The starting design was a 90-residue helical minibinder modelled against an anti-anti-sigma factor from Vibrionaceae.

Target sequence: MDCLLGESLEISTVMDAKIQYAEWLKQSSLLRVNASQVSKVDTAGVQLLASLFVSAKQLNVAIELSESSAVLTEAFVTLGLTSVFNDETDG

Starting design: SFSLLYRIMEKQNFTPEQKKIAIRLAKAEEKGDVDKVLDILYEMKDNADKYGVSKKKVQKAINFVEKYGEELLDPDDPLGPAPFFLAAFN

Predicted complex (target, then binder):
Amino acid sequence: MDCLLGESLEISTVMDAKIQYAEWLKQSSLLRVNASQVSKVDTAGVQLLASLFVSAKQLNVAIELSESSAVLTEAFVTLGLTSVFNDETDG
Amino acid sequence: SFSLLYRIMEKQNFTPEQKKIAIRLAKAEEKGDVDKVLDILYEMKDNADKYGVSKKKVQKAINFVEKYGEELLDPDDPLGPAPFFLAAFN
């Protein structure tokens, strides 16, 4: 299932994102999250996205992050969340 | 879950005081206790130097919790009551 992230992952959008992420977890056993449009992030938005990945793994829903923008990549590296989004090894 | 909290605290080298208040905050969030979350956020604001936080960022978190509190902190949410308010530390 292809899941396109919006342009903003920020505290102002986390309520809508929370609802959408919960729906994604119900709809498929595989989530391909595409971050190509993400241009604005804050800590709250990144923490919620990380929660999606943790929840997917706990529910045995396969999940991957693709086309992460520089803004998003820099944010989750700074927070120490790289291993959450990039399974330490691909395989 | 608390796994994200522990990863962030380790990466950011939280002091014992920062760890204690972050854990208190996360527990209040898990219970959906909006009043307790606000009490803790105000404690962080009043002691910003002790906790290494920006008063302005803490105030933004307070305003957000006052606006969305019960919707944001639903303990039955599939994503759990994520520790969104660690944004106050950054």
């Amino acid at each position: 299932m292809d899941c396109l992230l919006g342009e903003s992952l920020e505290i102002s959008t986390v309520m809508d994102a929370k609802i959408q992420y919960a729906e994604w977890l119900k709809q498929s056993s595989l989530l391909r999250v595409n971050a190509s449009q993400v241009s604005k992030v804050d800590t709250a938005g990144v923490q919620l996205l990380a929660s999606l990945f943790v929840s997917a793994k706990q529910l045995n829903v396969a999940i991957e992050l693709s086309e992460s923008s520089a803004v998003l990549t820099e944010a989750f590296v700074t927070l120490g969340l790289t291993s959450v989004f990039n399974d330490e090894t691909d395989g | 879950s608390f796994s994200l909290l522990y990863r962030i605290m380790e990466k950011q080298n939280f002091t014992p005081e920062q760890k204690k208040i972050a854990i208190r905050l996360a527990k209040a969030e898990e219970k959906g206790d909006v009043d307790k979350v606000l009490d803790i956020l105000y404690e962080m604001k009043d002691n910003a130097d002790k906790y290494g936080v920006s008063k302005k960022k803490v105030q933004k978190a307070i305003n957000f919790v006052e606006k969305y509190g019960e919707e944001l902190l639903d303990p039955d949410d599939p994503l759990g009551p994520a520790p969104f308010f660690l944004a106050a530390f950054n």

The binder's first helix lay against target Ala50, Val54 and the stretch from Thr78 to Val84. Its fourth helix covered target Ile11, Val14 and Met15, while the following loop and last helix reached Lys18, Tyr21, Leu52 and Gln47. All structures and outcomes here are computed predictions, and real binding may differ. Each trial altered the best design so far, called the parent.

## Trial 1: Phe64 and Phe84

Leucine in place of binder Phe64, together with proline in place of Phe84, was predicted to boost binding. Leu64 only grazed the target's Ile11 and Val14, where phenylalanine had sat firmly, while Pro84 settled against target Gln47. Binder Pro78 gained a backbone hydrogen bond to target Ser55. Both substitutions were kept, their separate effects unresolved.

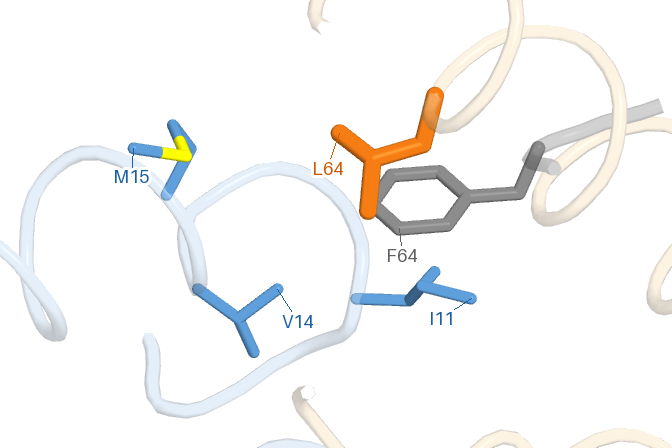
Leucine (orange) in place of binder Phe64 (gray), with target Ile11, Val14 and Met15 (blue). The close-ups each come from a single predicted structure, whose polar contacts are dashed; the description keeps to bonds found in a majority of the models.

## Trial 2: Tyr68

Tryptophan in place of binder Tyr68 left predicted binding essentially unchanged. Either ring rested on target Met15, whose flexible, sulfur-containing side chain suits aromatic partners. The parent kept tyrosine.

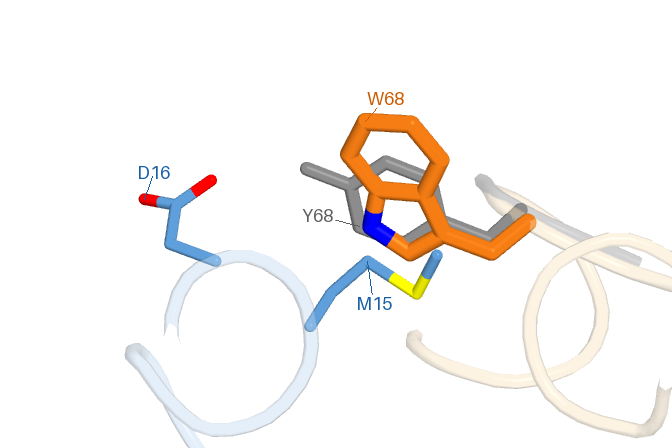
Tryptophan in place of binder Tyr68, with target Met15 and Asp16.

## Trial 3: Leu64

Proline in place of binder Leu64 was computed to be unfavorable. It leaned on target Ile11 more than leucine had, but binder Phe85 lost its contact there. Proline lacks the amide hydrogen that a helix needs, so it may have distorted the fourth helix.

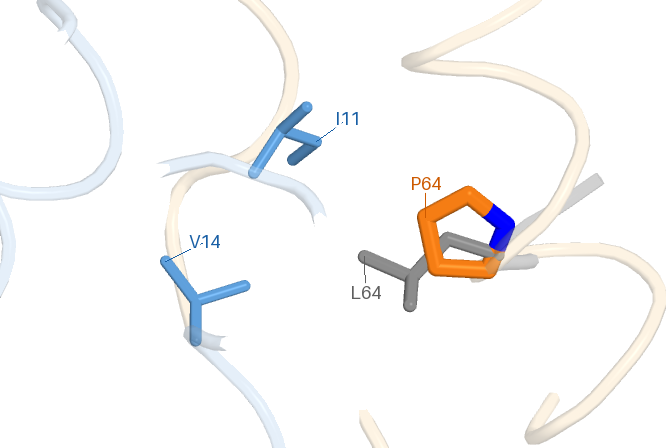
Proline in place of binder Leu64, with target Ile11 and Val14.

## Trial 4: Leu4 and Asp77

With threonine in place of Leu4 and glutamate in place of Asp77, the binder came out behind in the prediction. Leucine had covered target Ala50, Ser51 and Val54, whereas the smaller threonine met Leu81 instead. Glutamate kept the negative charge but lost the salt bridge to target Lys18. Either loss could have been responsible.

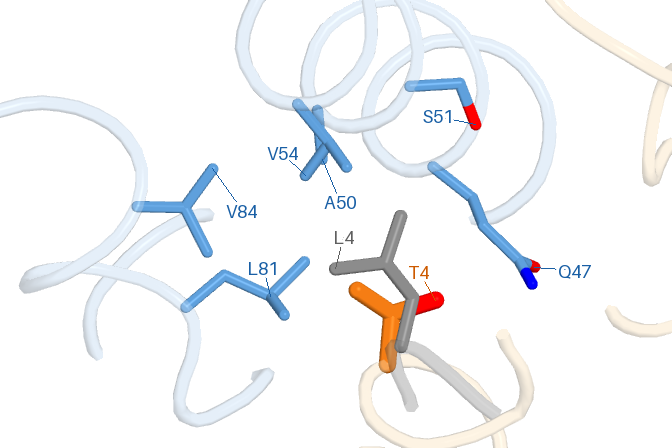
Threonine in place of binder Leu4, with target Ala50, Ser51, Val54 and Leu81.

## Trial 5: Leu79

Valine in place of binder Leu79 made little difference to predicted binding. Leucine had nestled among target Lys18, Tyr21, Leu25 and Leu52; valine kept Tyr21 and picked up Ala22 and Ser51. This largely nonpolar site apparently accepted either aliphatic side chain, and leucine stayed.

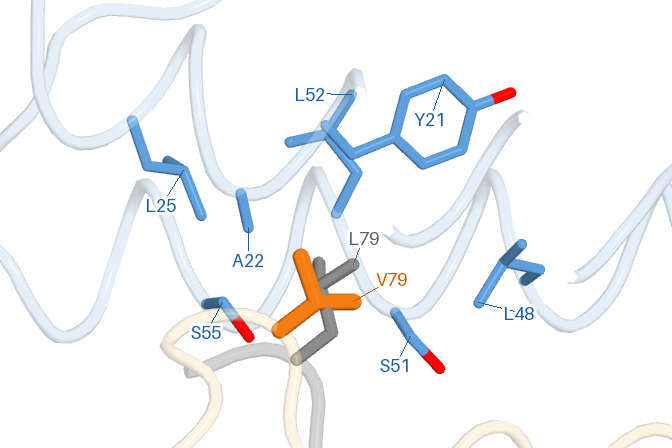
Valine in place of binder Leu79, with target Tyr21, Ala22, Leu25, Ser51 and Leu52.

## Trial 6: Pro84

Phenylalanine in place of binder Pro84, a reversion, was computed to be neutral. The ring reached target Lys18 and Leu48, where proline had met Gln47. Proline was retained, but the tie suggested that the first trial's gain owed more to Leu64.

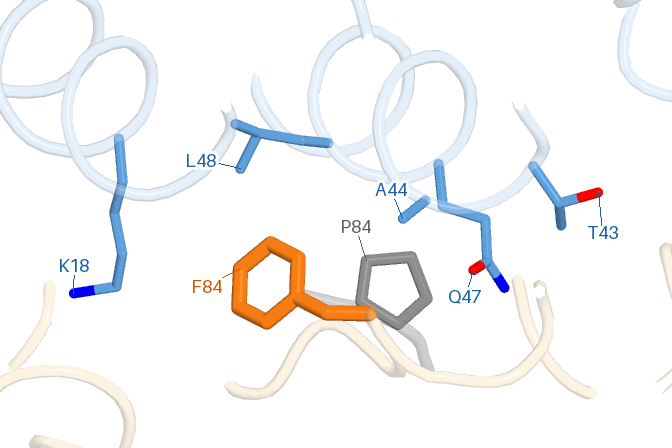
Phenylalanine in place of binder Pro84, with target Lys18, Gln47 and Leu48.

## Trial 7: Ile8

Serine in place of binder Ile8 was predicted to diminish binding. Isoleucine had filled the space between target Gln47, Leu79 and Leu81, while serine merely brushed that leucine at 79. Binder Gln12 also lost its hydrogen bond to the target Thr78 backbone. A small polar group probably left this greasy patch poorly covered.

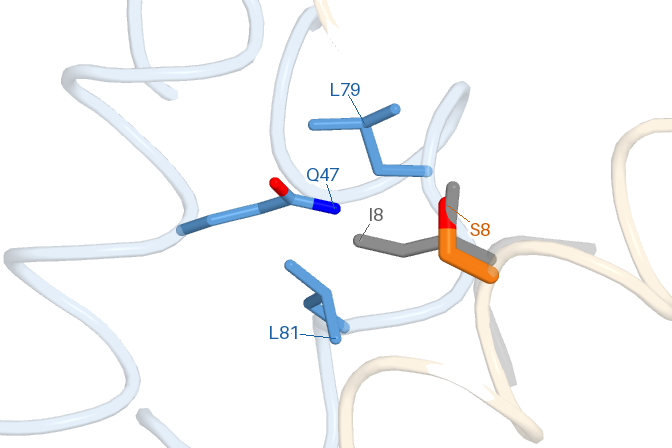
Serine in place of binder Ile8, with target Gln47, Leu79 and Leu81.

## Trial 8: Pro83

Phenylalanine in place of binder Pro83 came out ahead in the prediction. Proline had made no lasting contact, whereas the ring lay against target Gln47, plausibly covering its methylenes and flat amide. Binder Leu86 also gained contact with that glutamine, and binder Ile8 with target Thr43. This design became the parent.

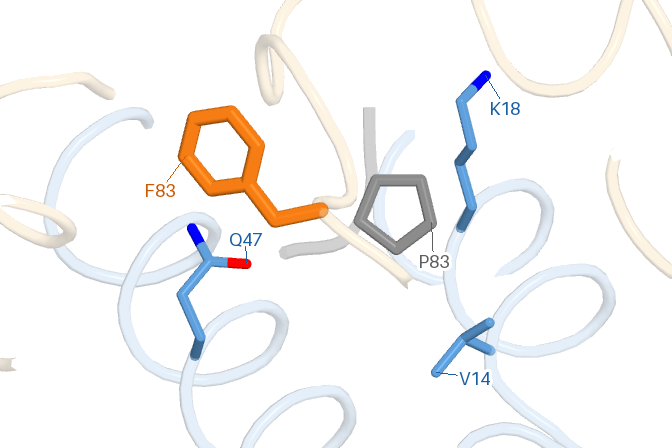
Phenylalanine in place of binder Pro83, with target Val14, Lys18 and Gln47.

## Trial 9: Tyr68

Histidine in place of binder Tyr68 was computed to be strongly unfavorable. It still touched target Met15, so the local contact did not explain the drop, though binder Ile8 lost target Thr43 and Leu79. Since tryptophan had been tolerated, the position may need a larger, less polar ring than histidine's.

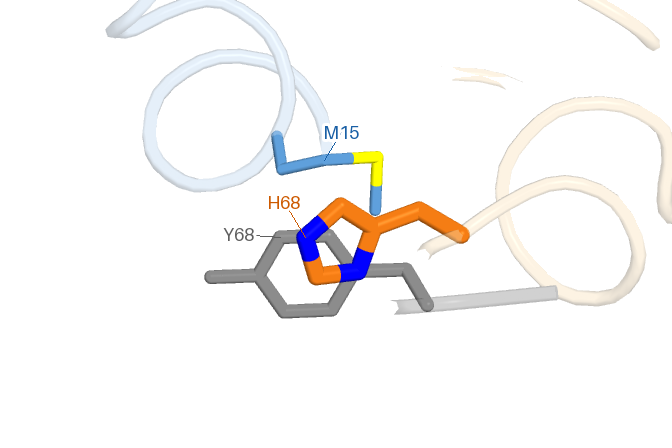
Histidine in place of binder Tyr68, with target Met15.

## Trial 10: Arg7 and Leu79

Asparagine in place of binder Arg7, combined with tyrosine in place of binder Leu79, was predicted to diminish binding sharply. The shorter asparagine lost arginine's hydrogen bond to target Ser83 and its contact with Leu81. Tyrosine hydrogen-bonded to target Ala22 and Ser55 but abandoned Lys18, Tyr21 and Leu52. New hydrogen bonds did not rescue the pair.

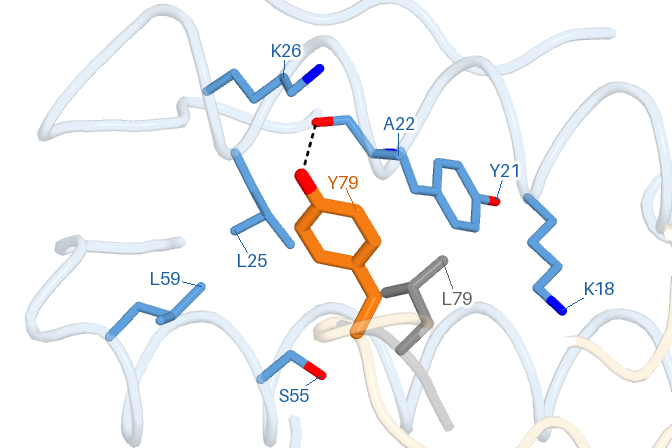
Tyrosine in place of binder Leu79, with target Lys18, Tyr21, Ala22, Leu25 and Ser55.

## Trial 11: Leu79

Phenylalanine in place of binder Leu79, on its own, fell far behind in the prediction. The ring kept target Lys18 and Tyr21 and added Ala22 and Leu25, but lost Leu52. As in the preceding trial, binder Leu86 and Ala87 came away from the target, suggesting that an aromatic ring here displaced the last helix.

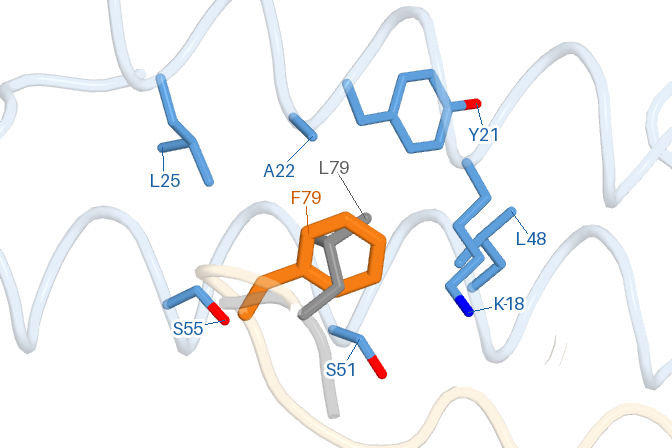
Phenylalanine in place of binder Leu79, with target Lys18, Tyr21, Ala22 and Leu25.

## Trial 12: Ile8

Tryptophan in place of binder Ile8 was predicted to diminish binding greatly. It held on to target Thr43 and Gln47 but lost Leu79 and Leu81, and the neighboring binder residues Arg7 and Gln12 lost contacts with those leucines too. Serine had seemed too small and polar; tryptophan was probably too bulky.

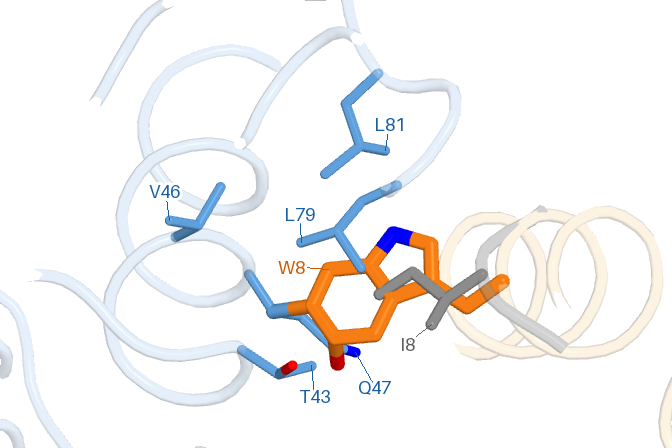
Tryptophan in place of binder Ile8, with target Thr43, Gln47, Leu79 and Leu81.

## Trial 13: Ala82

Proline in place of binder Ala82 was computed to be favorable and was carried forward. Both residues only skimmed target Ala44, Gln47 and Leu48, so the contacts offered no explanation. Proline restricts backbone rotation and may have steadied the loop beside binder Phe83.

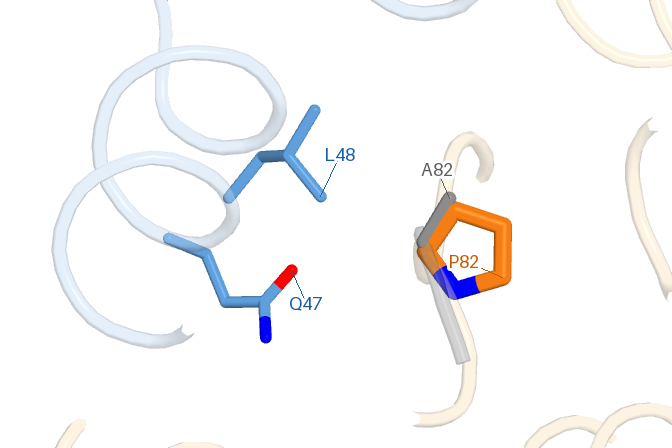
Proline in place of binder Ala82, with target Gln47 and Leu48.

## Trial 14: Lys60

Glutamate in place of binder Lys60 finished level with the parent in the prediction and was not adopted. Contact with target Ile11 became lighter. That nonpolar neighbor offered no charge to pair with, which may explain why the reversal mattered so little.

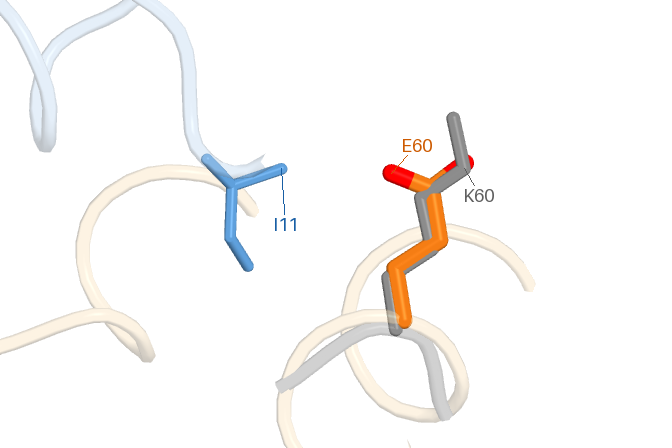
Glutamate in place of binder Lys60, with target Ile11.

## Trial 15: Asp77

Predicted binding diminished with serine in place of binder Asp77. Aspartate had lain against target Lys18 and formed a salt bridge, whereas the uncharged serine scarcely reached it. This single substitution pointed to the value of the ion pair that glutamate had also failed to keep.

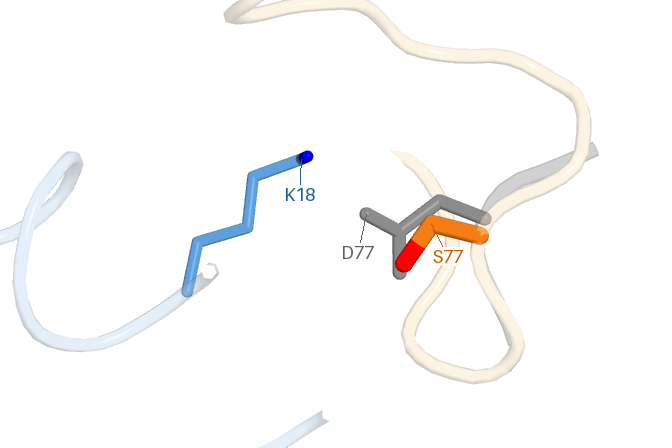
Serine in place of binder Asp77, with target Lys18.

## Trial 16: Lys57 and Lys60

Arginine in place of binder Lys57, alongside glutamate in place of Lys60, had no clear effect on predicted binding. Arginine formed a salt bridge with target Asp42, where lysine had made no stable contact, and Glu60 stayed against target Ile11. Competition from water may have limited the new bridge's worth. Neither substitution was kept.

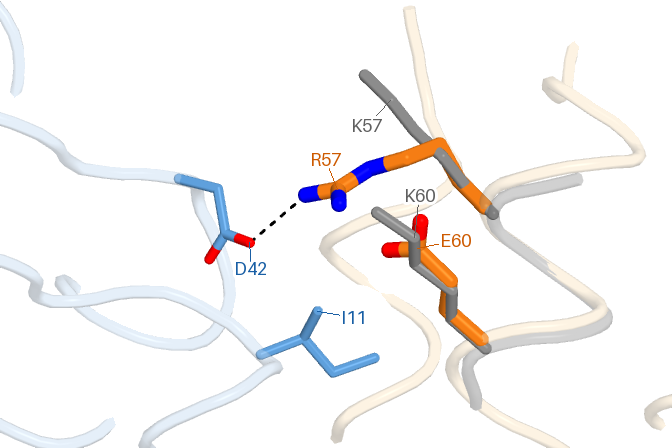
Arginine and glutamate in place of binder Lys57 and Lys60, respectively, with target Ile11 and Asp42.

## Trial 17: Phe83

Asparagine in place of binder Phe83 was computed to be highly unfavorable. Close contact with target Gln47 faded, and binder Glu71 lost its backbone hydrogen bond to target Lys18. Although asparagine can hydrogen-bond with glutamine, a broad nonpolar face apparently served better here.

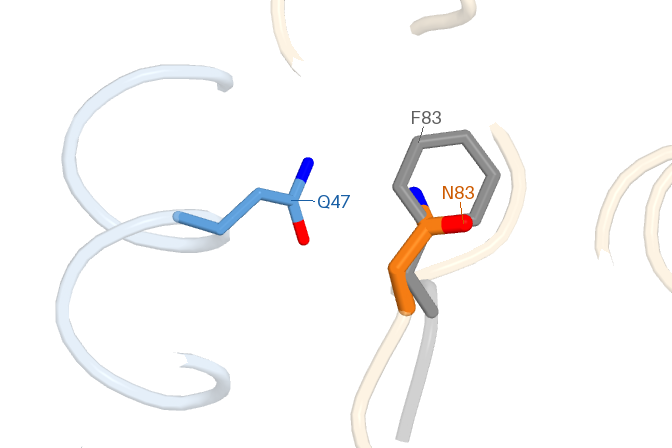
Asparagine in place of binder Phe83, with target Gln47.

## Trial 18: Glu71 and Leu79

The binder with leucine in place of Glu71 and valine in place of Leu79 came out behind in the prediction. Leu71 loosened its hold on target Met15 and lost the backbone hydrogen bond to Lys18. Valine met target Tyr21, Ala22 and Leu48, giving up Lys18 and Leu52. Its earlier neutrality cast suspicion on Leu71, although the parent had since changed.

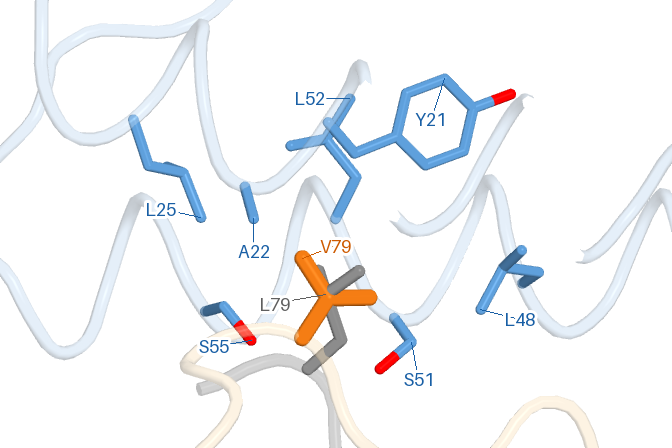
Valine in place of binder Leu79, with target Tyr21, Ala22, Leu48 and Leu52.

## Trial 19: Val37 and Lys60

Threonine in place of binder Val37, with glutamate in place of Lys60, was computed to change little. Neither residue at 37 engaged the target, and glutamate rested against target Ile11 as lysine had. The parent stood.

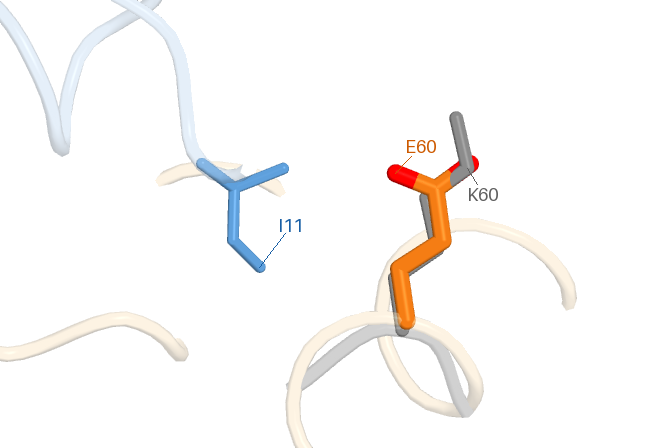
Glutamate in place of binder Lys60, with target Ile11.

## What the predictions favor

The best design came from trial 13 and carried Leu64, Pro82, Phe83 and Pro84. It came out far ahead of the start in the prediction, with a confidently modelled interface.

Final design: SFSLLYRIMEKQNFTPEQKKIAIRLAKAEEKGDVDKVLDILYEMKDNADKYGVSKKKVQKAINLVEKYGEELLDPDDPLGPPFPFLAAFN

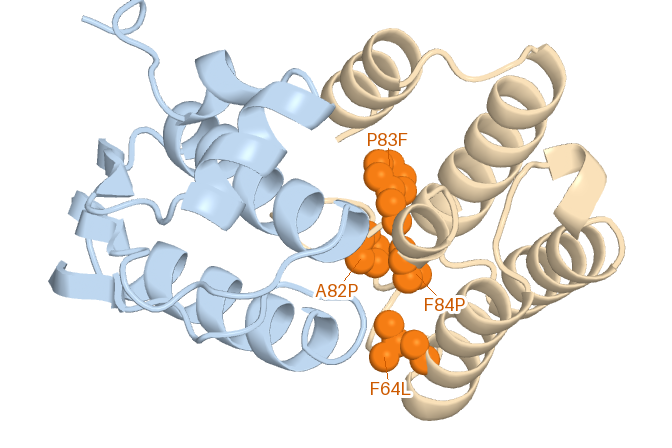
The final complex, with the target in pale blue, the binder in pale orange and the side chains that differ from the start as orange spheres.

The predictions favored medium-sized aliphatic side chains in the target's nonpolar patches: isoleucine at binder position 8 against target Leu79 and Leu81, and leucine or valine at binder position 79 beside target Tyr21. Broad rings suited two other places, with phenylalanine at binder position 83 on target Gln47, and tyrosine or tryptophan at 68 on target Met15.

Around these contacts, the predictions favored binder Asp77 paired with target Lys18, proline at binder position 82 and probably leucine at 64. Binder Leu4, Arg7 and Glu71 also looked worth preserving, though each was changed only alongside another residue. Binder positions 37, 57, 60 and 84 tolerated the alternatives tried.

The binder substitutions to avoid, by these predictions, were aromatic rings at 8 or 79, small polar residues at 8 or 83, histidine at 68, proline at 64 and anything that broke the salt bridge at 77.